Designing a minibinder against a methylated-DNA-protein-cysteine methyltransferase-like protein

Target, from Gammaproteobacteria: MDGGGARTPVTAKKFTDAARRREMLYAALAQVPAGKVVTYGQLAELAGLGRAARWVGTQLSNLPDDSRLPWHRVINQAGRLSVPEGSESWLEQCQRLRCEGVQVSNGRVSLPRYRWQP

Starting binder, 64 residues: MNWGKEFIKVYAKELEKYSPEEIKKLVEIWMENQYGPNEEKIIKKYGKKEYEKFLKIMDKKVNQ

Structure prediction before any mutation:
């Protein structure tokens, strides 16, 4: 930390801001209903984070394996599952989406049909 | 979870000929492409040659 004085150090403020952004992201993600999907960019906007699709994807990629957050409802703007085809996460995402009545074909989901429009 | 590591596992055979630095760039391109794809942005940031390598890796299964 190069700065000092009465204000919160830049490093401490940066960690607090990141934690707050994650809380905003998780709150928005938890609201996405079963049977619907959002894109990474849409989720960022819904969370009040602006254009942060890359950051959102990074956060979801780092969720604990036992997370109860519905990360499986997040896909890219081309309508594809973002995880590598055939990977553990890909198989789980397909299964969870299909259990919610979402048609998944070759890693693709119809955004016009399934995209959540709150 | 770590989707970048999962990518490396799935495409290990296609990636084995690349250096660790090249693989790092390819994972970064993959992340950009997967979360909010923008071909022009990726080409500007990483170069057309690197993006074409990425596309070739992703298309390997189509030709099998």

The site on the target includes helical residues Tyr40, Arg54, Gly57, Leu60, Ser61 and Ser89, along with loop residues such as Trp71, Asn76, Gln77, Ser82, Val83, Pro84 and Ser87. The binder meets it with its N-terminus, its first two helices and the loop after helix 2. All structures here are computed, and the binding outcomes are estimated from them rather than measured. Each step alters the incumbent, the best design so far, and is compared with it. Substitutions always refer to the binder.

Step 1. Does E6Y improve or worsen binding to the target? Prediction: It worsens it greatly. Glu6, in binder helix 1, rests against target Pro84 and Ser87 and hydrogen bonds to Ser87 and Ser89, including the Ser89 backbone. The tyrosine variant cannot be placed reliably on the target. A carboxylate suits this cluster of hydrogen bond donors, and a bulky ring probably cannot stand in for it. Glu6 stays.

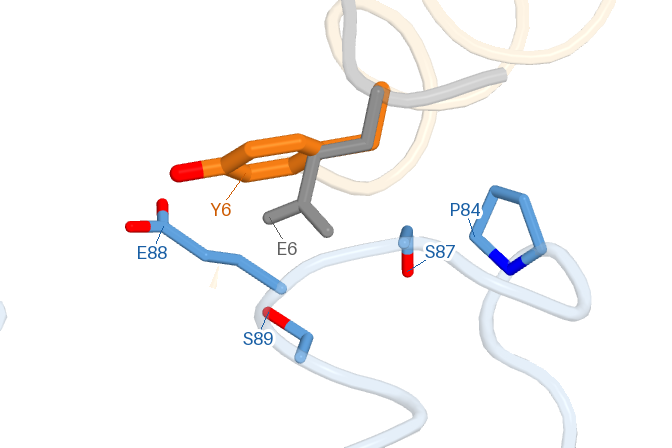
E6Y laid onto the earlier design's pose near target Pro84, Ser87, Glu88 and Ser89, with the old side chain gray, the new one orange and target residues blue. These views use one predicted model apiece and draw its polar contacts as dashes; the description keeps to bonds found in a majority of the models.

Step 2. How does the E32R variant bind compared with the incumbent? Prediction: It binds about as well. Glu32, in helix 2, lies against target Arg54 and forms a salt bridge with it. Arginine keeps the packing but brings like charges together, and binder Trp3 loses its backbone hydrogen bond to target Ser61. That this costs so little suggests the salt bridge is dispensable here. The incumbent stands.

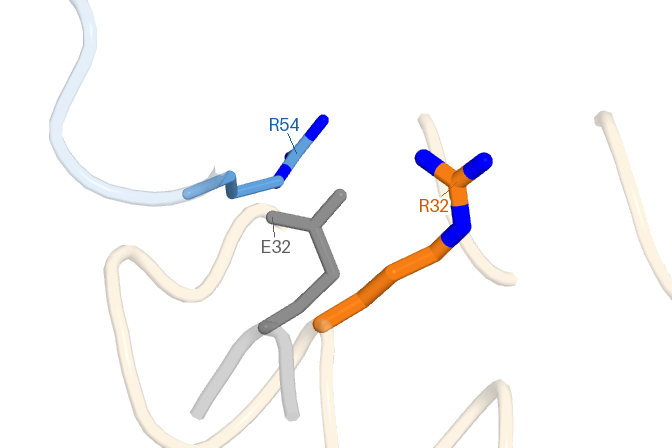
E32R with target Arg54.

Step 3. Should W3Y/Q34E/Y35T go into an affinity-maturation round? Prediction: No, it seems to undermine binding. Trp3, in helix 1, nestles among target Tyr40, Leu60, Ser61, Trp71 and Val83. In helix 2, Gln34 hydrogen bonds to target Asn76 and Ser82, while Tyr35 covers Tyr40, Arg54, Gly57 and Ser82. The variant shrinks both aromatic side chains and adds a charge, and it has no dependable pose. The loss cannot be assigned to any one substitution, and none is kept.

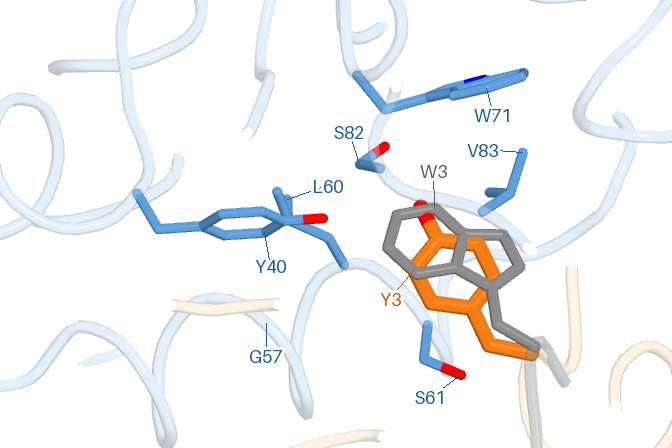
W3Y with target Tyr40, Gly57, Leu60, Ser61, Trp71, Ser82 and Val83.

Step 4. Would P37K strengthen the binder's grip? Prediction: No, binding stays roughly where it was. Pro37, in the loop after helix 2, sits against target Gln77 and hydrogen bonds to it through the backbone. Lysine only grazes Gln77, and binder Gln34 loses its backbone hydrogen bond to target Ser82. These contacts apparently contribute little. Pro37 remains.

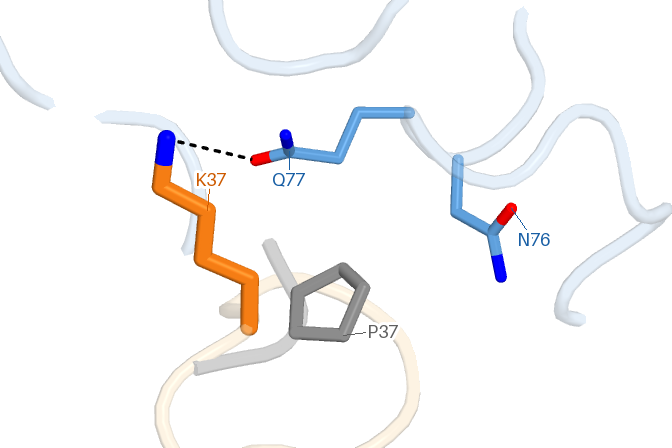
P37K with target Asn76 and Gln77.

Step 5. Is M31K a cause for concern about binding? Prediction: No, it should enhance binding. Met31, in helix 2, makes only glancing contact with target Arg54. Lysine packs against that arginine despite their like charges, and binder Glu28 gains a salt bridge to it. The added packing and the new ion pair plausibly outweigh the repulsion. M31K joins the incumbent.

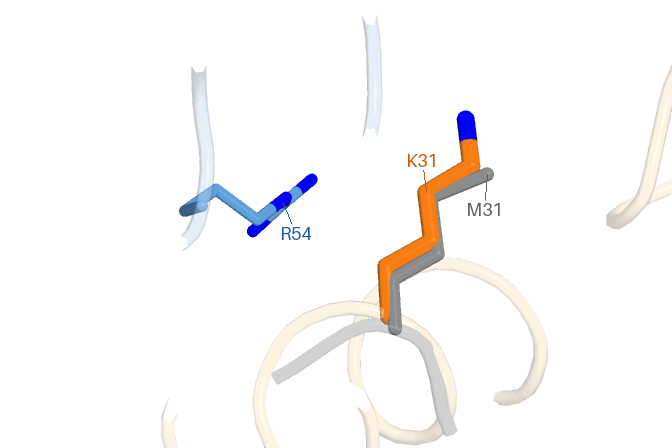
M31K with target Arg54.

Step 6. Is F7Q a gain or a loss for binding? Prediction: It is a large loss. Phe7, in helix 1, leans on target Pro84, a favorable pairing of an aromatic ring with a proline ring. With glutamine, no trustworthy pose emerges. The polar amide may be a poor partner for Pro84, or the phenylalanine may also support the binder's own fold. Phe7 is retained.

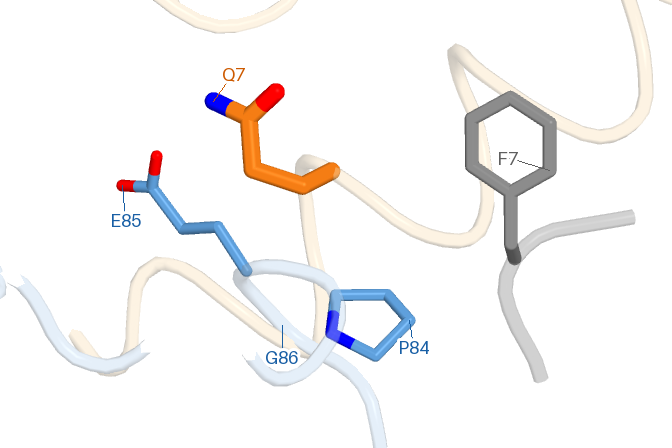
F7Q laid onto the earlier design's pose near target Pro84, Glu85 and Gly86.

Step 7. How does the W3Q variant compare with the incumbent? Prediction: It binds far more weakly. Besides filling the pocket lined by target Tyr40, Leu60, Trp71 and Val83, Trp3 hydrogen bonds to Ser89 and, through its backbone, to Ser61. The glutamine variant has no settled placement. An amide can donate hydrogen bonds, but it likely lacks the broad nonpolar face this pocket calls for. Trp3 stays.

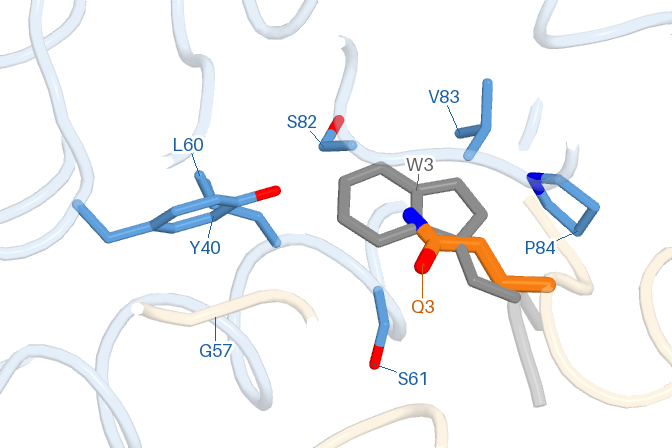
W3Q with target Tyr40, Gly57, Leu60, Ser61, Ser82, Val83 and Pro84.

Step 8. Does V10A/E28K/Q34M belong in an affinity-maturation round? Prediction: No, it appears to undermine binding severely. In the incumbent, Val10 of helix 1 touches target Pro84 and Ser87, Glu28 pairs with Arg54, and Gln34 hydrogen bonds to the Ser82 backbone. The substitutions respectively trim a nonpolar contact, reverse a charge and remove a hydrogen bonding group. The resulting pose is uncertain, and their separate effects are unknown. All are dropped.

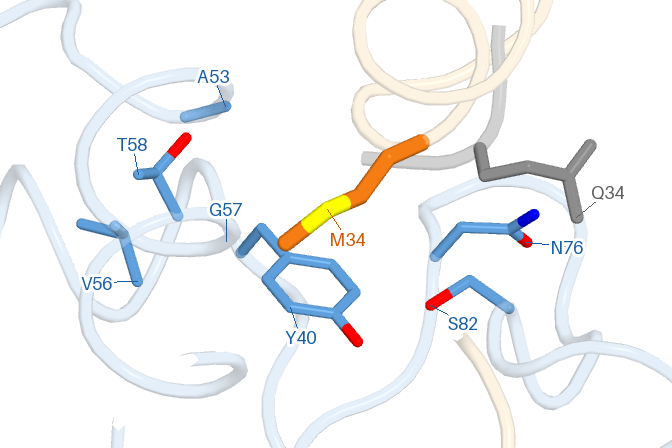
Q34M laid onto the earlier design's pose near target Tyr40, Ala53, Val56, Gly57, Thr58, Asn76 and Ser82.

Step 9. Would E28L tighten the hold on the target? Prediction: No, it weakens the hold. Glu28, in helix 2, forms a salt bridge with target Arg54, whereas leucine finds no lasting contact. Binder Lys31 also loses its contact with Arg54. This suggests that the acid helps keep the arginine beside helix 2, where the lysine can pack against it. Glu28 is kept.

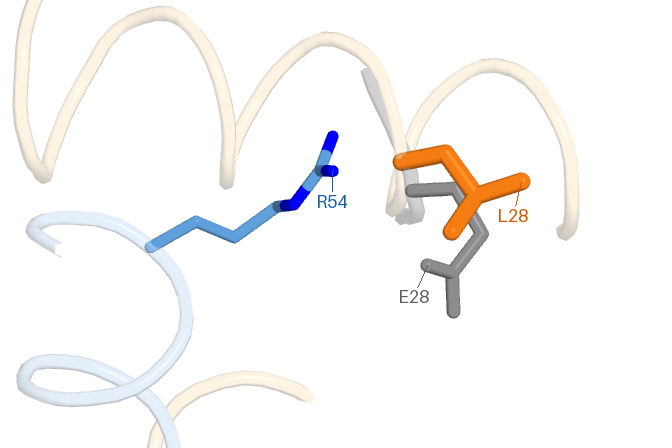
E28L with target Arg54.

Step 10. Should we worry about what P20K/K24E/G36A does to binding? Prediction: No, binding should improve. Positions 20 and 24, in helix 2, have no persistent contact with the target before or after. Gly36, in the following loop, has none either, and alanine there just brushes target Ala53. The contacts do not explain the gain. An effect on the binder's shape or stability is possible, but no single substitution can take the credit. All three enter the incumbent.

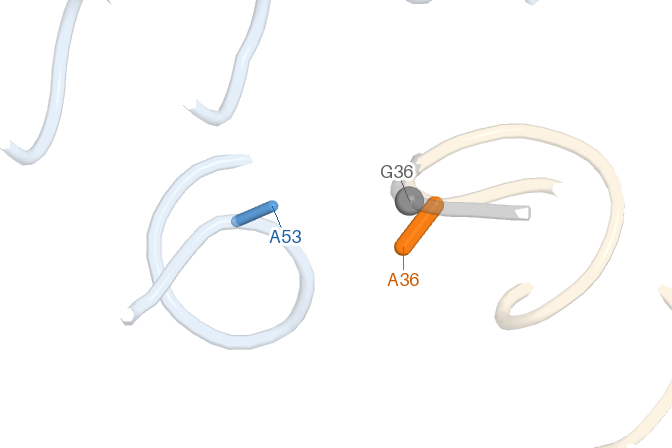
G36A with target Ala53.

Step 11. Does V10E help or hurt binding? Prediction: It hurts it badly. Val10 offers a compact nonpolar surface to target Pro84 and Ser87, and the glutamate variant cannot be docked with any certainty. A carboxylate is costly to strip of water against a proline, and nearby target Glu85 may repel it. Val10 stays.

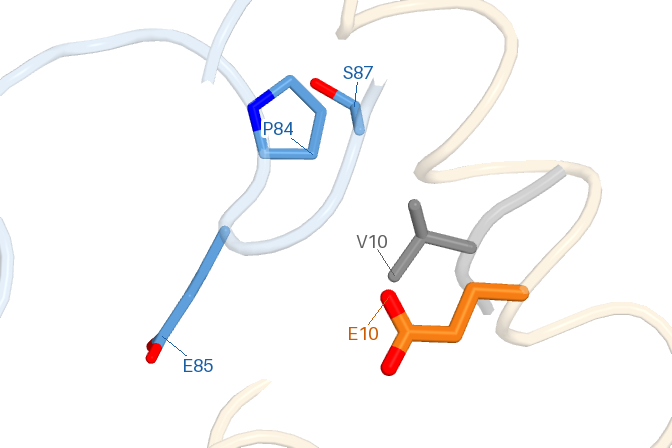
V10E laid onto the earlier design's pose near target Pro84, Glu85 and Ser87.

Step 12. How well does the W3L variant bind relative to the incumbent? Prediction: It binds much more weakly. Leucine still touches target Ser61 and Val83, but misses Tyr40, Leu60 and Trp71 and makes neither of the tryptophan's hydrogen bonds. Binder Asn2 loses its backbone bond to Ser61, and Lys31 parts from target Arg54, although Tyr35 gains a hydrogen bond to the target Gly57 backbone. Taken with W3Q, this suggests that neither polarity nor hydrophobicity alone replaces the large indole ring. Trp3 remains.

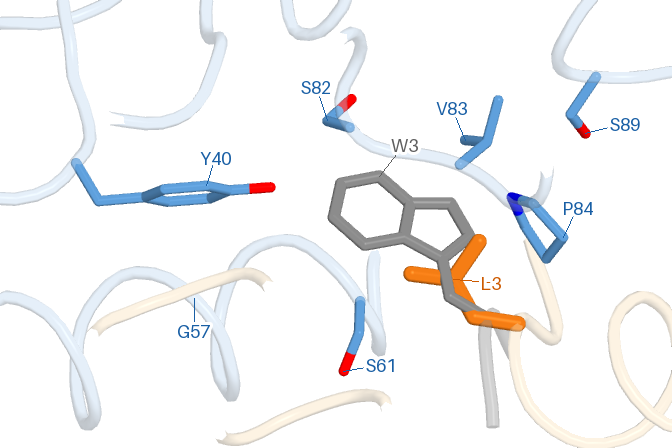
W3L with target Tyr40, Gly57, Ser61, Ser82, Val83, Pro84 and Ser89.

Step 13. Should Y35L advance to affinity maturation? Prediction: No, it seems to damage binding heavily. Leucine preserves the contacts of Tyr35 with target Tyr40, Arg54 and Gly57, but loses Ser82. Binder Trp3 also slips away from target Leu60 and Trp71 and gives up its backbone hydrogen bond to Ser61. The flat ring probably fits the surface over Gly57 better than a branched chain, and may help seat the rest of the binder. Tyr35 is retained.

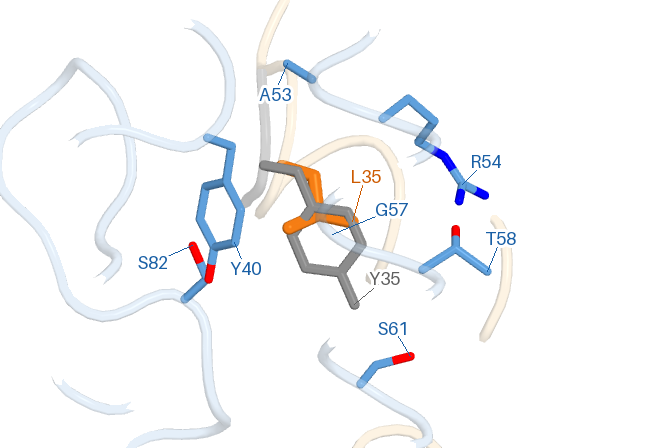
Y35L with target Tyr40, Ala53, Arg54, Gly57, Thr58, Ser61 and Ser82.

Step 14. Would E32D strengthen the grip on the target? Prediction: Yes, it strengthens it. In the incumbent, Glu32 meets target Arg54 only through a salt bridge. Aspartate keeps the bridge and also packs against the arginine, while binder Gln34 loses its backbone hydrogen bond to target Ser82. Since reversing this charge made little difference earlier, the benefit may come from the closer fit of a short side chain more than from charge alone. E32D is carried forward.

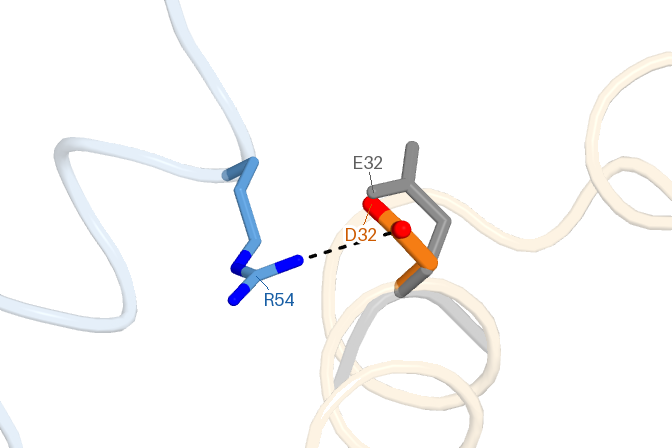
E32D with target Arg54.

Step 15. Is there reason to worry about binding with V10Y? Prediction: Yes, binding is expected to worsen. Tyrosine keeps valine's contact with target Pro84, leaves Ser87, and reaches Glu85 and Gly86, hydrogen bonding to the Glu85 backbone. Elsewhere, binder Met1, Trp3 and Gln34 gain contacts with target Leu63, Ser82 and Leu81 respectively, but Glu6 comes off Pro84 and Tyr35 comes off Ser82. The larger ring may shift the binder enough to cancel the value of its new contacts. Val10 is kept.

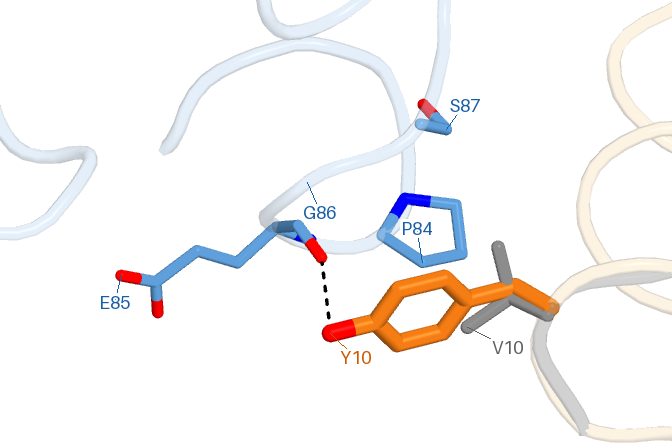
V10Y with target Pro84, Glu85, Gly86 and Ser87.

Step 16. Does E6R raise or lower affinity? Prediction: It lowers it sharply. Glu6 accepts hydrogen bonds from target Ser87 and Ser89, whereas arginine is a longer, positively charged donor. The variant yields no credible pose, even with acidic target Glu88 nearby. As with E6Y, the likely cause is the loss of a carboxylate that fits these serines. Glu6 remains.

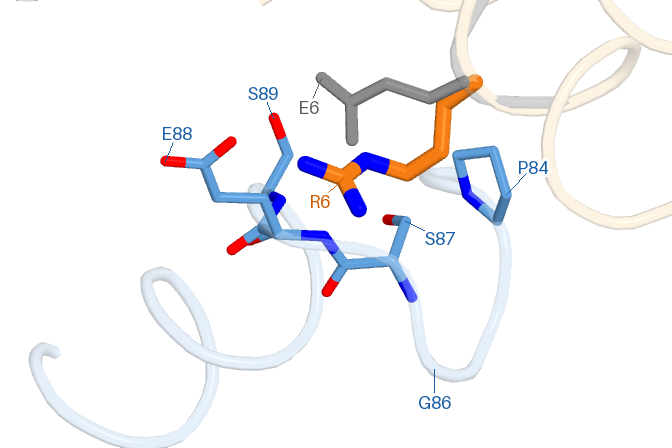
E6R laid onto the earlier design's pose near target Pro84, Gly86, Ser87, Glu88 and Ser89.

Step 17. How does the G4S variant bind compared with the incumbent? Prediction: It binds much as the incumbent does. Gly4, in helix 1, only skims target Ser61, and serine does the same. There seems to be room for a small side chain, but the hydroxyl finds no partner on the target. The incumbent is unchanged.

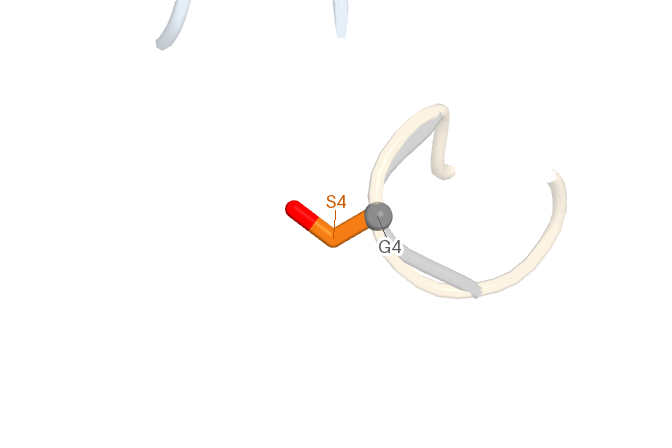
G4S, with no target residue close enough to be drawn.

Step 18. Should Y35L go into affinity maturation now that the binder carries Asp32? Prediction: No, it again seems to weaken binding greatly. As before, leucine touches target Tyr40, Arg54 and Gly57 but lacks tyrosine's contact with Ser82. This time binder Asp32 loses its packing against Arg54. The side effects differ between the two backgrounds, which points to the missing ring and its reach as the common cause. Tyr35 stays.

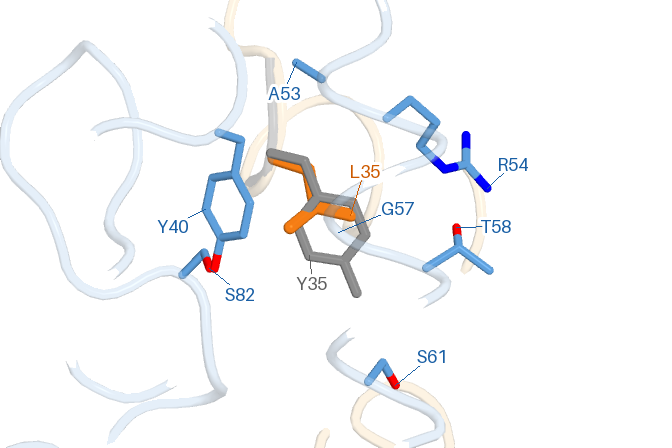
Y35L with target Tyr40, Ala53, Arg54, Gly57, Thr58, Ser61 and Ser82.

The best design overall is the incumbent from step 14, carrying P20K/K24E/M31K/E32D/G36A. It has a confidently modelled interface and is predicted to bind far better than the starting binder.

Final binder: MNWGKEFIKVYAKELEKYSKEEIEKLVEIWKDNQYAPNEEKIIKKYGKKEYEKFLKIMDKKVNQ

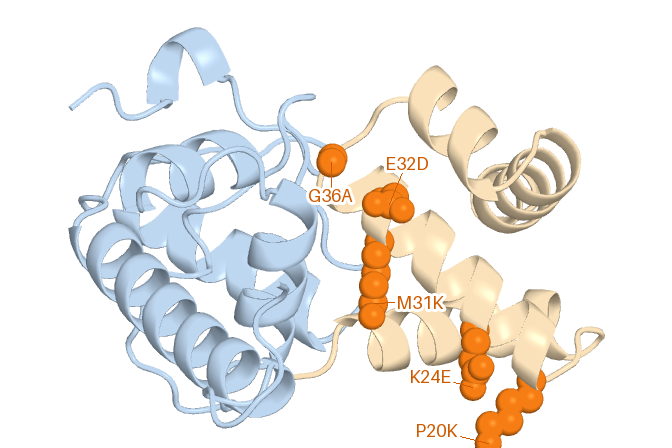
The whole final complex, with the target pale blue, the binder pale orange and the side chains that differ from the start as orange spheres.

For this target, the predictions favor two aromatic anchors on the binder: tryptophan at position 3, in the pocket around target Tyr40, Leu60, Trp71 and Val83, and tyrosine at position 35, stretching across Gly57 to Ser82. Along helix 1 they favor glutamate at 6 for target Ser87 and Ser89, phenylalanine at 7, and compact, nonpolar valine at 10 beside Pro84. Around target Arg54 they favor an acid at 28, lysine at 31 and the short acid aspartate at 32.

Binder Lys20, Glu24 and Ala36 are supported only as a group. The modelled backbone bonds of Met1 and Asn2, the packing of Trp30 on target Val83 and Pro84, and the hydrogen bonds of Gln34 are never tested in isolation. Positions 4 and 37 tolerate the substitutions tried, with no predicted gain. The predictions argue against shrinking either anchor, removing the acid at 6 or 28, putting a polar amide at 7, or placing a negative charge or a bulky ring at 10.